The surface this binder covers on deoxyribonuclease-2-beta is a stretch of largely hydrophobic beta strands, with a helix along one side and polar loops around the rim. Our minibinder, 80 residues long, lays its first and third helices across it. Everything we say here about binding, structures and outcomes alike, is computed rather than measured.

Here is the target: MPQLCTRASSSEIPGRILTTLQSAQGQKFLHFAKSDSFLDDIFAAWMAQQLKTHLLTETWQRKRQELPSNCSLPYHVYNIKAIKLSRHSYFSSYQDHAKWCISQKGTKNHWTCIGDLNRSPHQAFRSGGFICTQNWHIYQAFQGLVLYYESCN

And here is the starting binder, where the substitutions go: MSPDKQEIVQFVALFLEREVPGLTDDDKRQIVDELSALTISQLLRVTILAYVYVQSMIDRGEPPKLEPTLEIFSAVARAS

Predicted starting complex, target first:
Amino acid sequence: MPQLCTRASSSEIPGRILTTLQSAQGQKFLHFAKSDSFLDDIFAAWMAQQLKTHLLTETWQRKRQELPSNCSLPYHVYNIKAIKLSRHSYFSSYQDHAKWCISQKGTKNHWTCIGDLNRSPHQAFRSGGFICTQNWHIYQAFQGLVLYYESCN
Amino acid sequence: MSPDKQEIVQFVALFLEREVPGLTDDDKRQIVDELSALTISQLLRVTILAYVYVQSMIDRGEPPKLEPTLEIFSAVARAS
């Protein structure tokens, strides 16, 4: 087996699969996968509640096509509205196409998730997913990009 | 290498192995070897830049490719 000798465990519910991926060195990552039969916002209806953390989400947001921040469930989802790009120019050529989320600052749960779904009405019907880690260094790097986010209040 | 660094390497490698089609076992080893040679600071930059590259390719309907991915690792290493 390659160096990513993953021992997956999954919780299967219609339209979505949660897999625990494990590296050969014992590191664990979560993989949230949904099919197009899961007809809801993956961030609000699933990831935030499963991870038990409020999430700040950065996804490509087109005018008049974005979902608002959602505080209707115990764990909230907030839209990131502005990020500070790194010192490297690579981010300047790909504005707003990244798709990631992190735990709200100041909580014990330091999740970072990267994936391929925008938070939009059209994307609720797409298959796709996110890979998540609790690595503190990764969390700090992504948290450092956030300038402000849209709260619910 | 520290356990925290190993975790970053494996996270990036796992992401790339799922998103870049057609990787051989040698390609996967090369990815891990090159990532392992970076510092933690460089690894964090690579994580963001490789992710942005992959997403831009997906948004364009094109498969991400190995060579541009490896060039990101080299570019970050050179920028020190």

We begin with phenylalanine 11 to leucine, together with tyrosine 51 to phenylalanine. Phe11, on the first helix, rests against target Phe29, Ile114, Ile131, Thr133 and Ile138. Tyr51, on the third, touches target Trp100 and hydrogen-bonds to the backbone of Lys99 and Gly115. This candidate is inferior by the score. No reliable bound arrangement emerges, and we cannot apportion the blame.

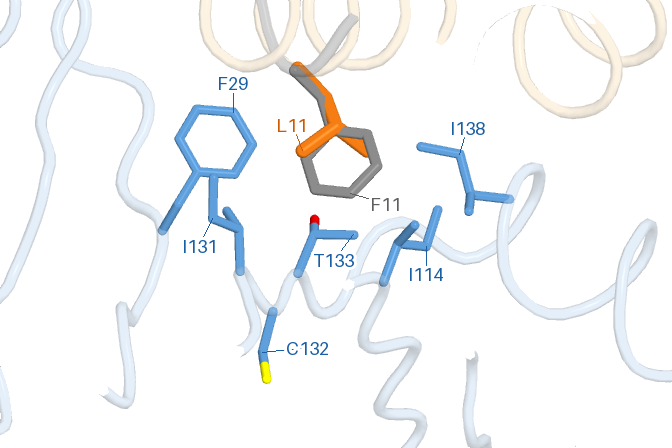
Phenylalanine 11 (gray) to leucine (orange), with target residues including Phe29, Ile114 and Ile131 in blue. Only one of the repeated predictions is pictured each time, with dashes for its possible hydrogen bonds; the text counts only contacts that most of the models share.

Next comes isoleucine 8 to arginine, where the isoleucine leans on His137 and Ile138 of the target helix. By the score, it is far inferior. The binder cannot be placed with confidence; a long, charged side chain probably suits this packing site poorly.

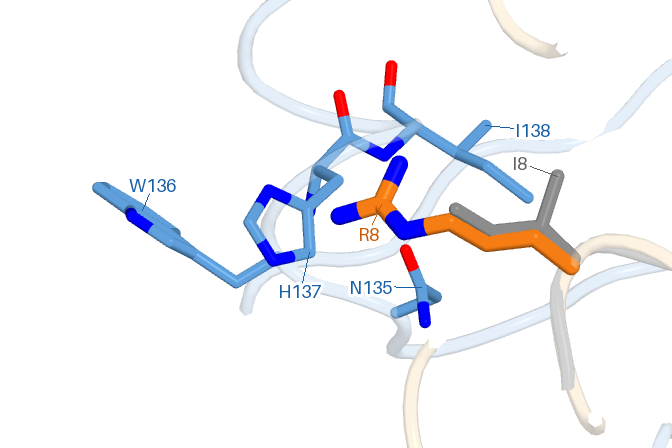
Isoleucine 8 to arginine, overlaid on the earlier pose beside target His137 and Ile138.

Now take phenylalanine 11 to leucine alone, amid target Phe29, Ile114 and Ile131. The result is far inferior to the start, with no dependable pose. Leucine is hydrophobic too, but presumably cannot fill the ring's space. Why the earlier pair suffers less is unexplained.

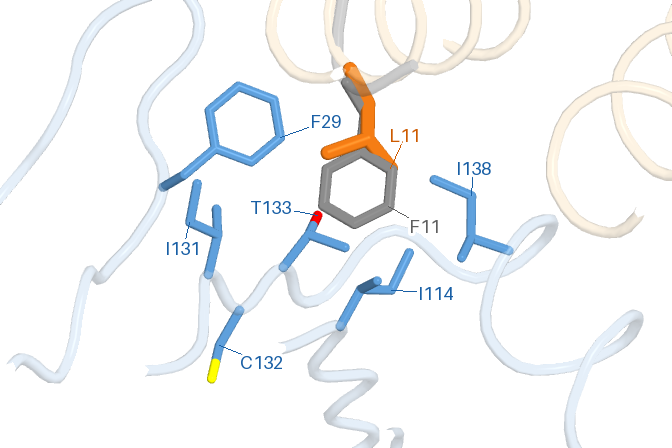
Phenylalanine 11 to leucine, among target Phe29, Ile114, Ile131 and Ile138.

We then pair leucine 14 to glutamate with serine 56 to methionine. The leucine lies against target Leu4, Leu21, Phe29 and Ile131, while the serine has no consistent partner. This candidate scores as far inferior, and its placement is uncertain. Burying a charge among those hydrophobic residues is a plausible cause, though neither substitution is isolated.

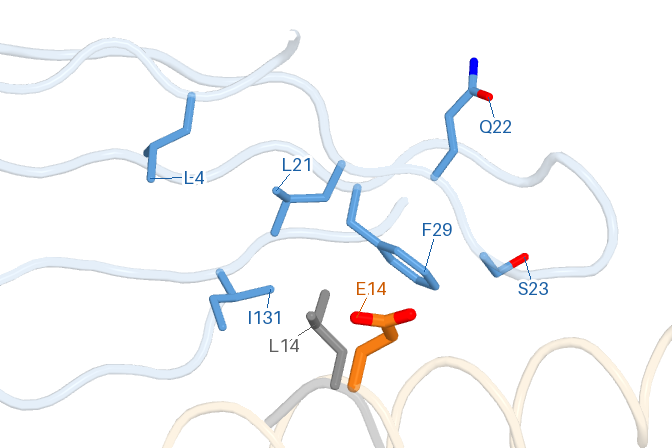
Leucine 14 to glutamate, near target Leu4, Leu21, Phe29 and Ile131.

What about isoleucine 48 to alanine, on the third helix, where the isoleucine meets target Phe142? That is inferior by the score. We have no trustworthy pose to inspect, but a methyl group is probably too short to keep the contact.

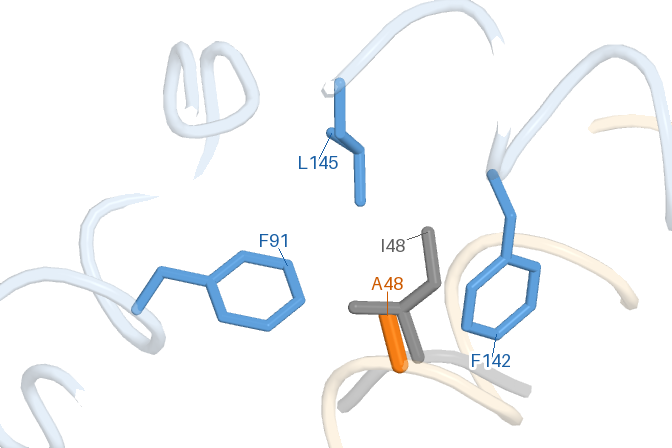
Isoleucine 48 to alanine, overlaid on the earlier pose near target Phe91, Phe142 and Leu145.

Another candidate combines glutamine 6 to leucine with phenylalanine 11 to serine. The glutamine only grazes target Gln25 and Gln27, whereas the phenylalanine sits on the hydrophobic strands. The pair proves far inferior, yielding no convincing complex. Given the leucine result at position 11, the lost ring is our likelier suspect.

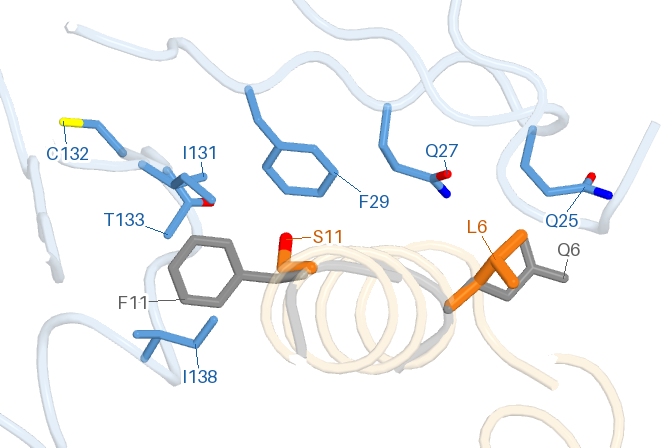
Glutamine 6 to leucine and phenylalanine 11 to serine, overlaid on the earlier pose by target Gln27, Phe29 and Ile131.

Consider glutamine 55 to glycine, replacing a third-helix side chain that hydrogen-bonds to target Lys99. This is far superior by the score and becomes the best design so far. Glycine merely brushes target His97 and Lys99, but other binder residues gain contacts: Ser56 with target His97, Ile58 with Lys99, and Glu19 with Asp116. Removing the side chain may let the helix settle closer.

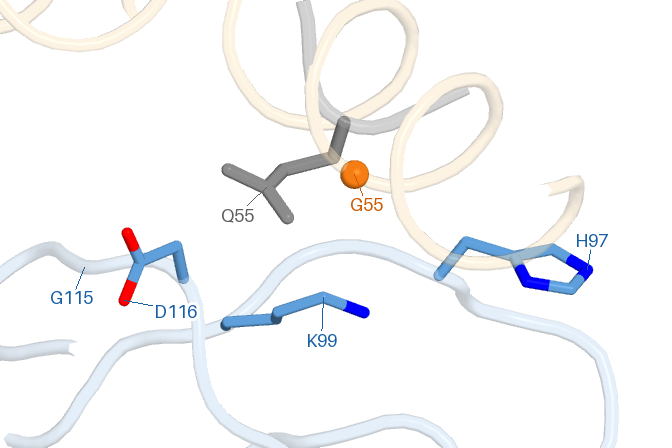
Glutamine 55 to glycine, beside target His97 and Lys99.

Keeping that glycine, we add glutamine 10 to alanine and threonine 47 to leucine. The glutamine touches target Ser23 and Phe29 and hydrogen-bonds to Gln25; the threonine touches target Phe142. The combination is superior, so both carry forward. Ala10 contacts target Gln27 and Phe29, Leu47 spans target Ile138 and Phe142, and binder Ile40 reaches target His137. Fuller hydrophobic coverage of the target helix could explain this, although neither substitution can claim the credit alone.

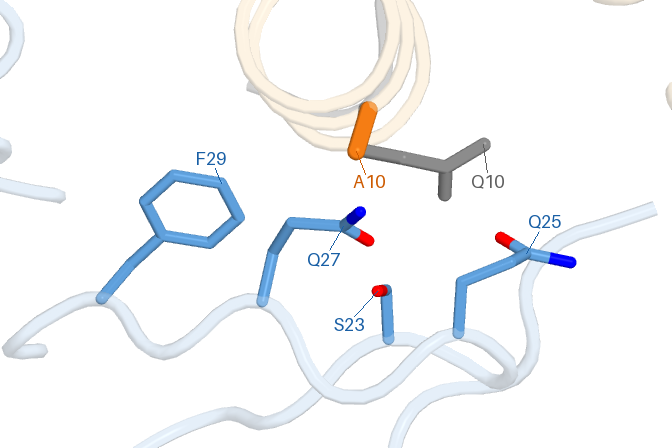
Glutamine 10 to alanine, near target Ser23, Gln25, Gln27 and Phe29.

Now comes glycine 55 to tyrosine, where the glycine skims target His97 and Lys99. By the score, this is inferior to the best design so far. Tyrosine reaches target Ala98 and hydrogen-bonds to the Gly115 backbone, but binder Ser56 and Ile58 lose their contacts with target His97 and Lys99. Bulk here seems to hold the neighbours away.

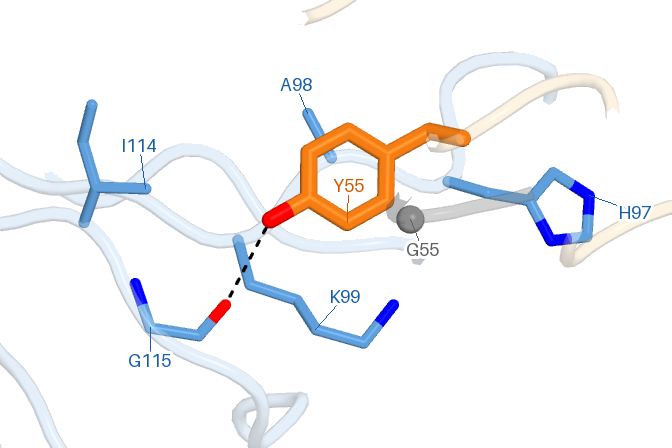
Glycine 55 to tyrosine, with target His97, Ala98, Lys99 and Gly115.

On the first helix, we try arginine 18 to tryptophan. The arginine hydrogen-bonds to target His31 and rests on Ile131. The candidate comes out inferior. Tryptophan spreads over target Gly115, Asp116, Gly129, Phe130 and Ile131, yet the hydrogen bond disappears and binder Ile40 leaves target His137. This edge may prefer a flexible, polar side chain.

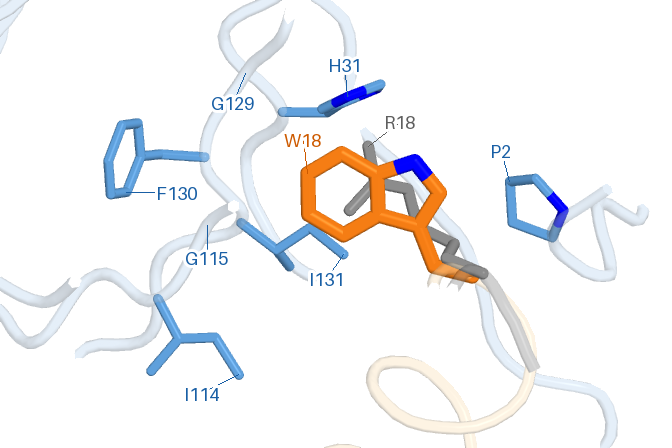
Arginine 18 to tryptophan, near target His31, Phe130 and Ile131.

Our next substitution is valine 52 to arginine, on the third helix, where valine scarcely reaches target Asp96. It is superior by the score, and we keep it. Arginine lies along target Leu85 and Phe91 and forms a salt bridge with Asp96, which also gains a hydrogen bond from binder Tyr51. The longer side chain probably helps by reaching surface that valine leaves uncovered.

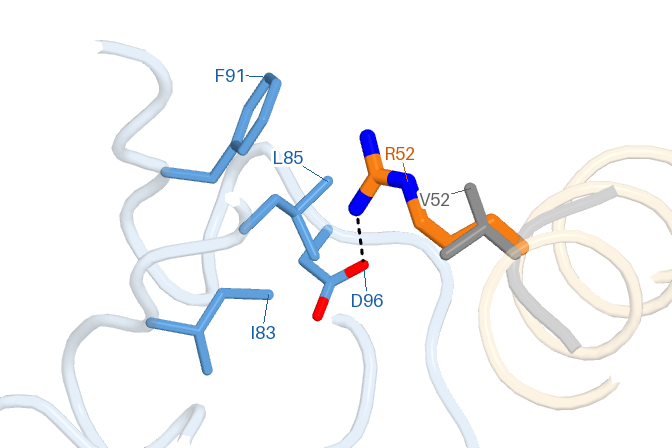
Valine 52 to arginine, with target Leu85, Phe91 and Asp96.

Then we have glutamate 19 to arginine. The glutamate sits against target Asp116, negative beside negative. The score is essentially unchanged, so glutamate stays. Arginine touches the same aspartate without forming a salt bridge, suggesting that charge matters little here.

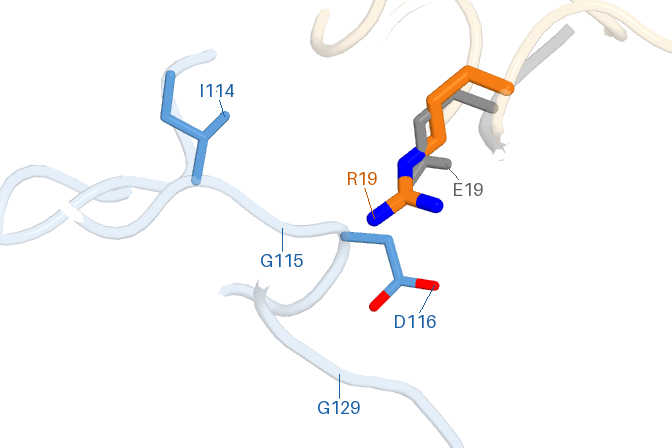
Glutamate 19 to arginine, beside target Asp116.

One position back is arginine 18 to lysine, with the arginine now touching and hydrogen-bonding to target His31. This candidate is about level with the best design so far and is not kept. Lysine still touches that histidine, makes a salt bridge with target Asp116 and hydrogen-bonds to the Gly129 backbone. One set of polar contacts apparently stands in for another.

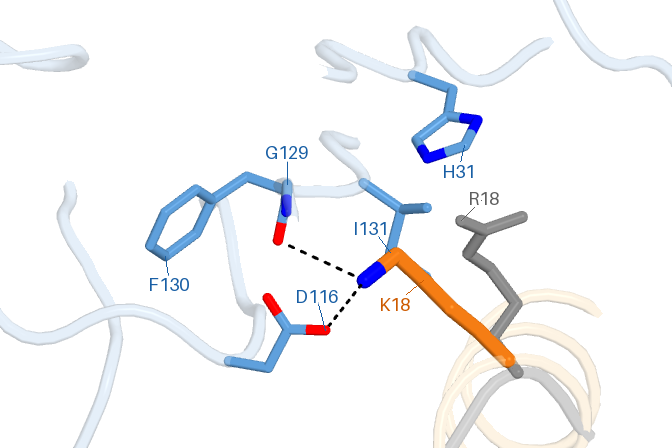
Arginine 18 to lysine, with target His31, Asp116 and Gly129.

Now we combine phenylalanine 11 to leucine with aspartate 59 to isoleucine. The ring's patch by now includes target Cys132. The aspartate touches target Trp60, hydrogen-bonds to His97 and Asn118, and forms a salt bridge with Lys99. The pair is far inferior by the score. Leu11 loses target Cys132 and Thr133, Ile59 keeps only packing contacts, and binder Tyr51 loses its hydrogen bonds to target Asp96 and Trp100. Both substitutions may contribute, but leucine alone does heavy damage in the starting design.

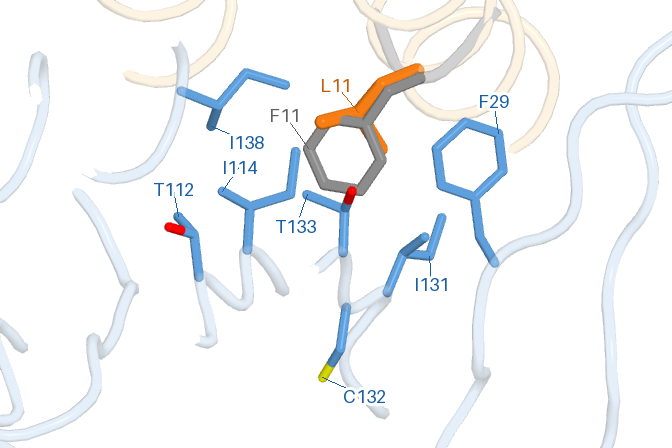
Phenylalanine 11 to leucine, among target Phe29, Ile131, Cys132 and Thr133.

Take serine 56 to glutamine, where the serine touches target His97. The two score about equally, and serine remains. Glutamine meets the same histidine, so its extra length seems to add nothing.

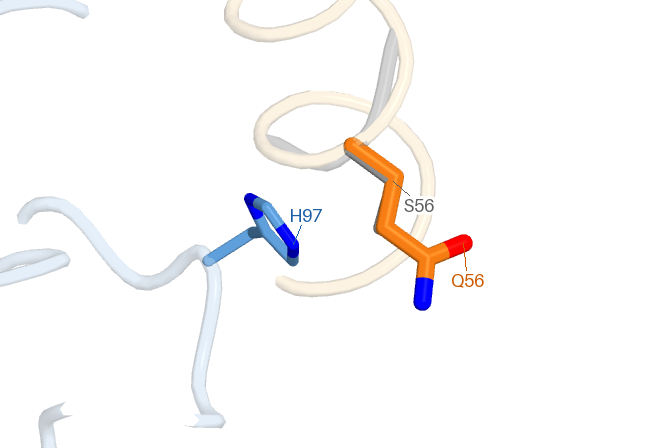
Serine 56 to glutamine, beside target His97.

With phenylalanine 11 to isoleucine, we put a differently branched side chain where the ring spans target Phe29, Ile114, Ile131, Cys132, Thr133 and Ile138. The outcome is far inferior. Isoleucine retains only Phe29, Ile131 and Thr133, and binder Ile8 and Leu14 lose contacts too. The ring's size and shape appear to seat this whole stretch of helix.

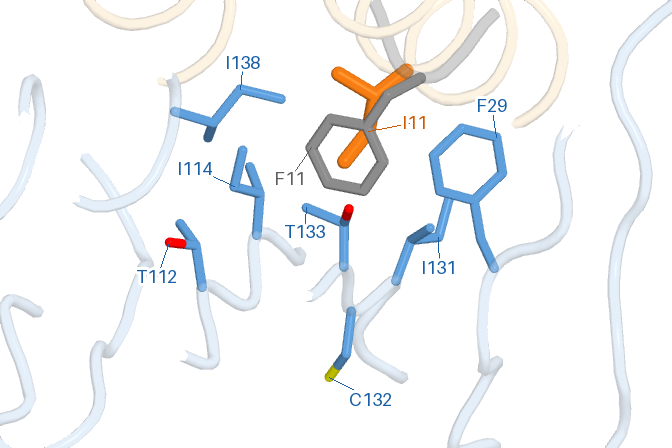
Phenylalanine 11 to isoleucine, among target Phe29, Ile114, Ile131 and Ile138.

We turn to arginine 52 to methionine, where arginine covers target Leu85 and Phe91 and pairs with Asp96. By the score it is roughly a tie, and arginine stays. Methionine keeps only the Leu85 contact, which suggests that reaching this residue matters more than the salt bridge.

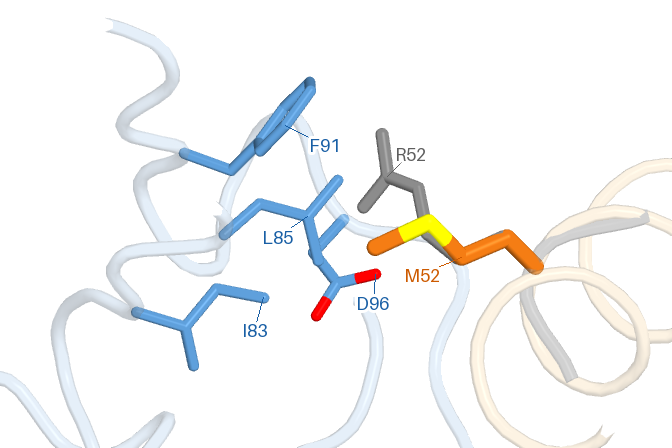
Arginine 52 to methionine, with target Leu85, Phe91 and Asp96.

The best design overall, far superior to the start by the score and with a confidently predicted interface, carries glutamine 10 to alanine, threonine 47 to leucine, valine 52 to arginine and glutamine 55 to glycine.

Here is its sequence: MSPDKQEIVAFVALFLEREVPGLTDDDKRQIVDELSALTISQLLRVLILAYRYVGSMIDRGEPPKLEPTLEIFSAVARAS

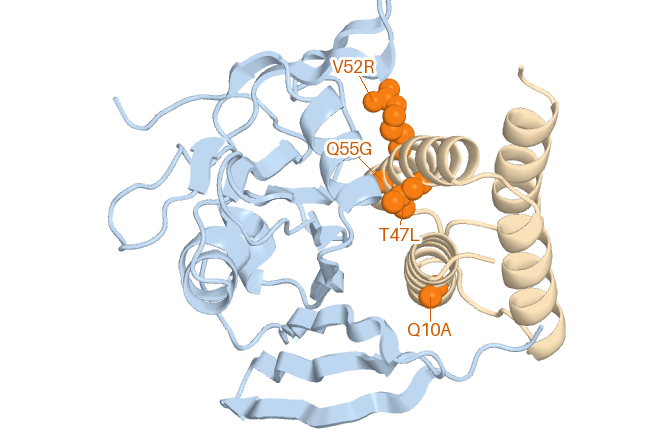
The final complex, with the target pale blue, the binder pale orange and the substituted side chains as orange spheres.

So what does this target want? On the binder's first helix, the predictions favor phenylalanine at 11, over target Phe29, Ile114 and Ile131, flanked by hydrophobic residues at 8 and probably 14, with arginine or lysine at 18. On the third, they favor a substantial hydrophobic side chain at 48 against target Phe142, and leucine at 47, tested only alongside alanine at 10. They also favor a side chain at 52 long enough to reach target Leu85, and glycine at 55. Binder Tyr51 and Asp59 supply modelled polar contacts, though neither is tested alone, while 19 and 56 tolerate arginine and glutamine respectively. For predicted binding, avoid giving up the ring at 11, putting charge on the hydrophobic patch, trimming 48 to alanine, or placing bulky aromatics at 18 and 55.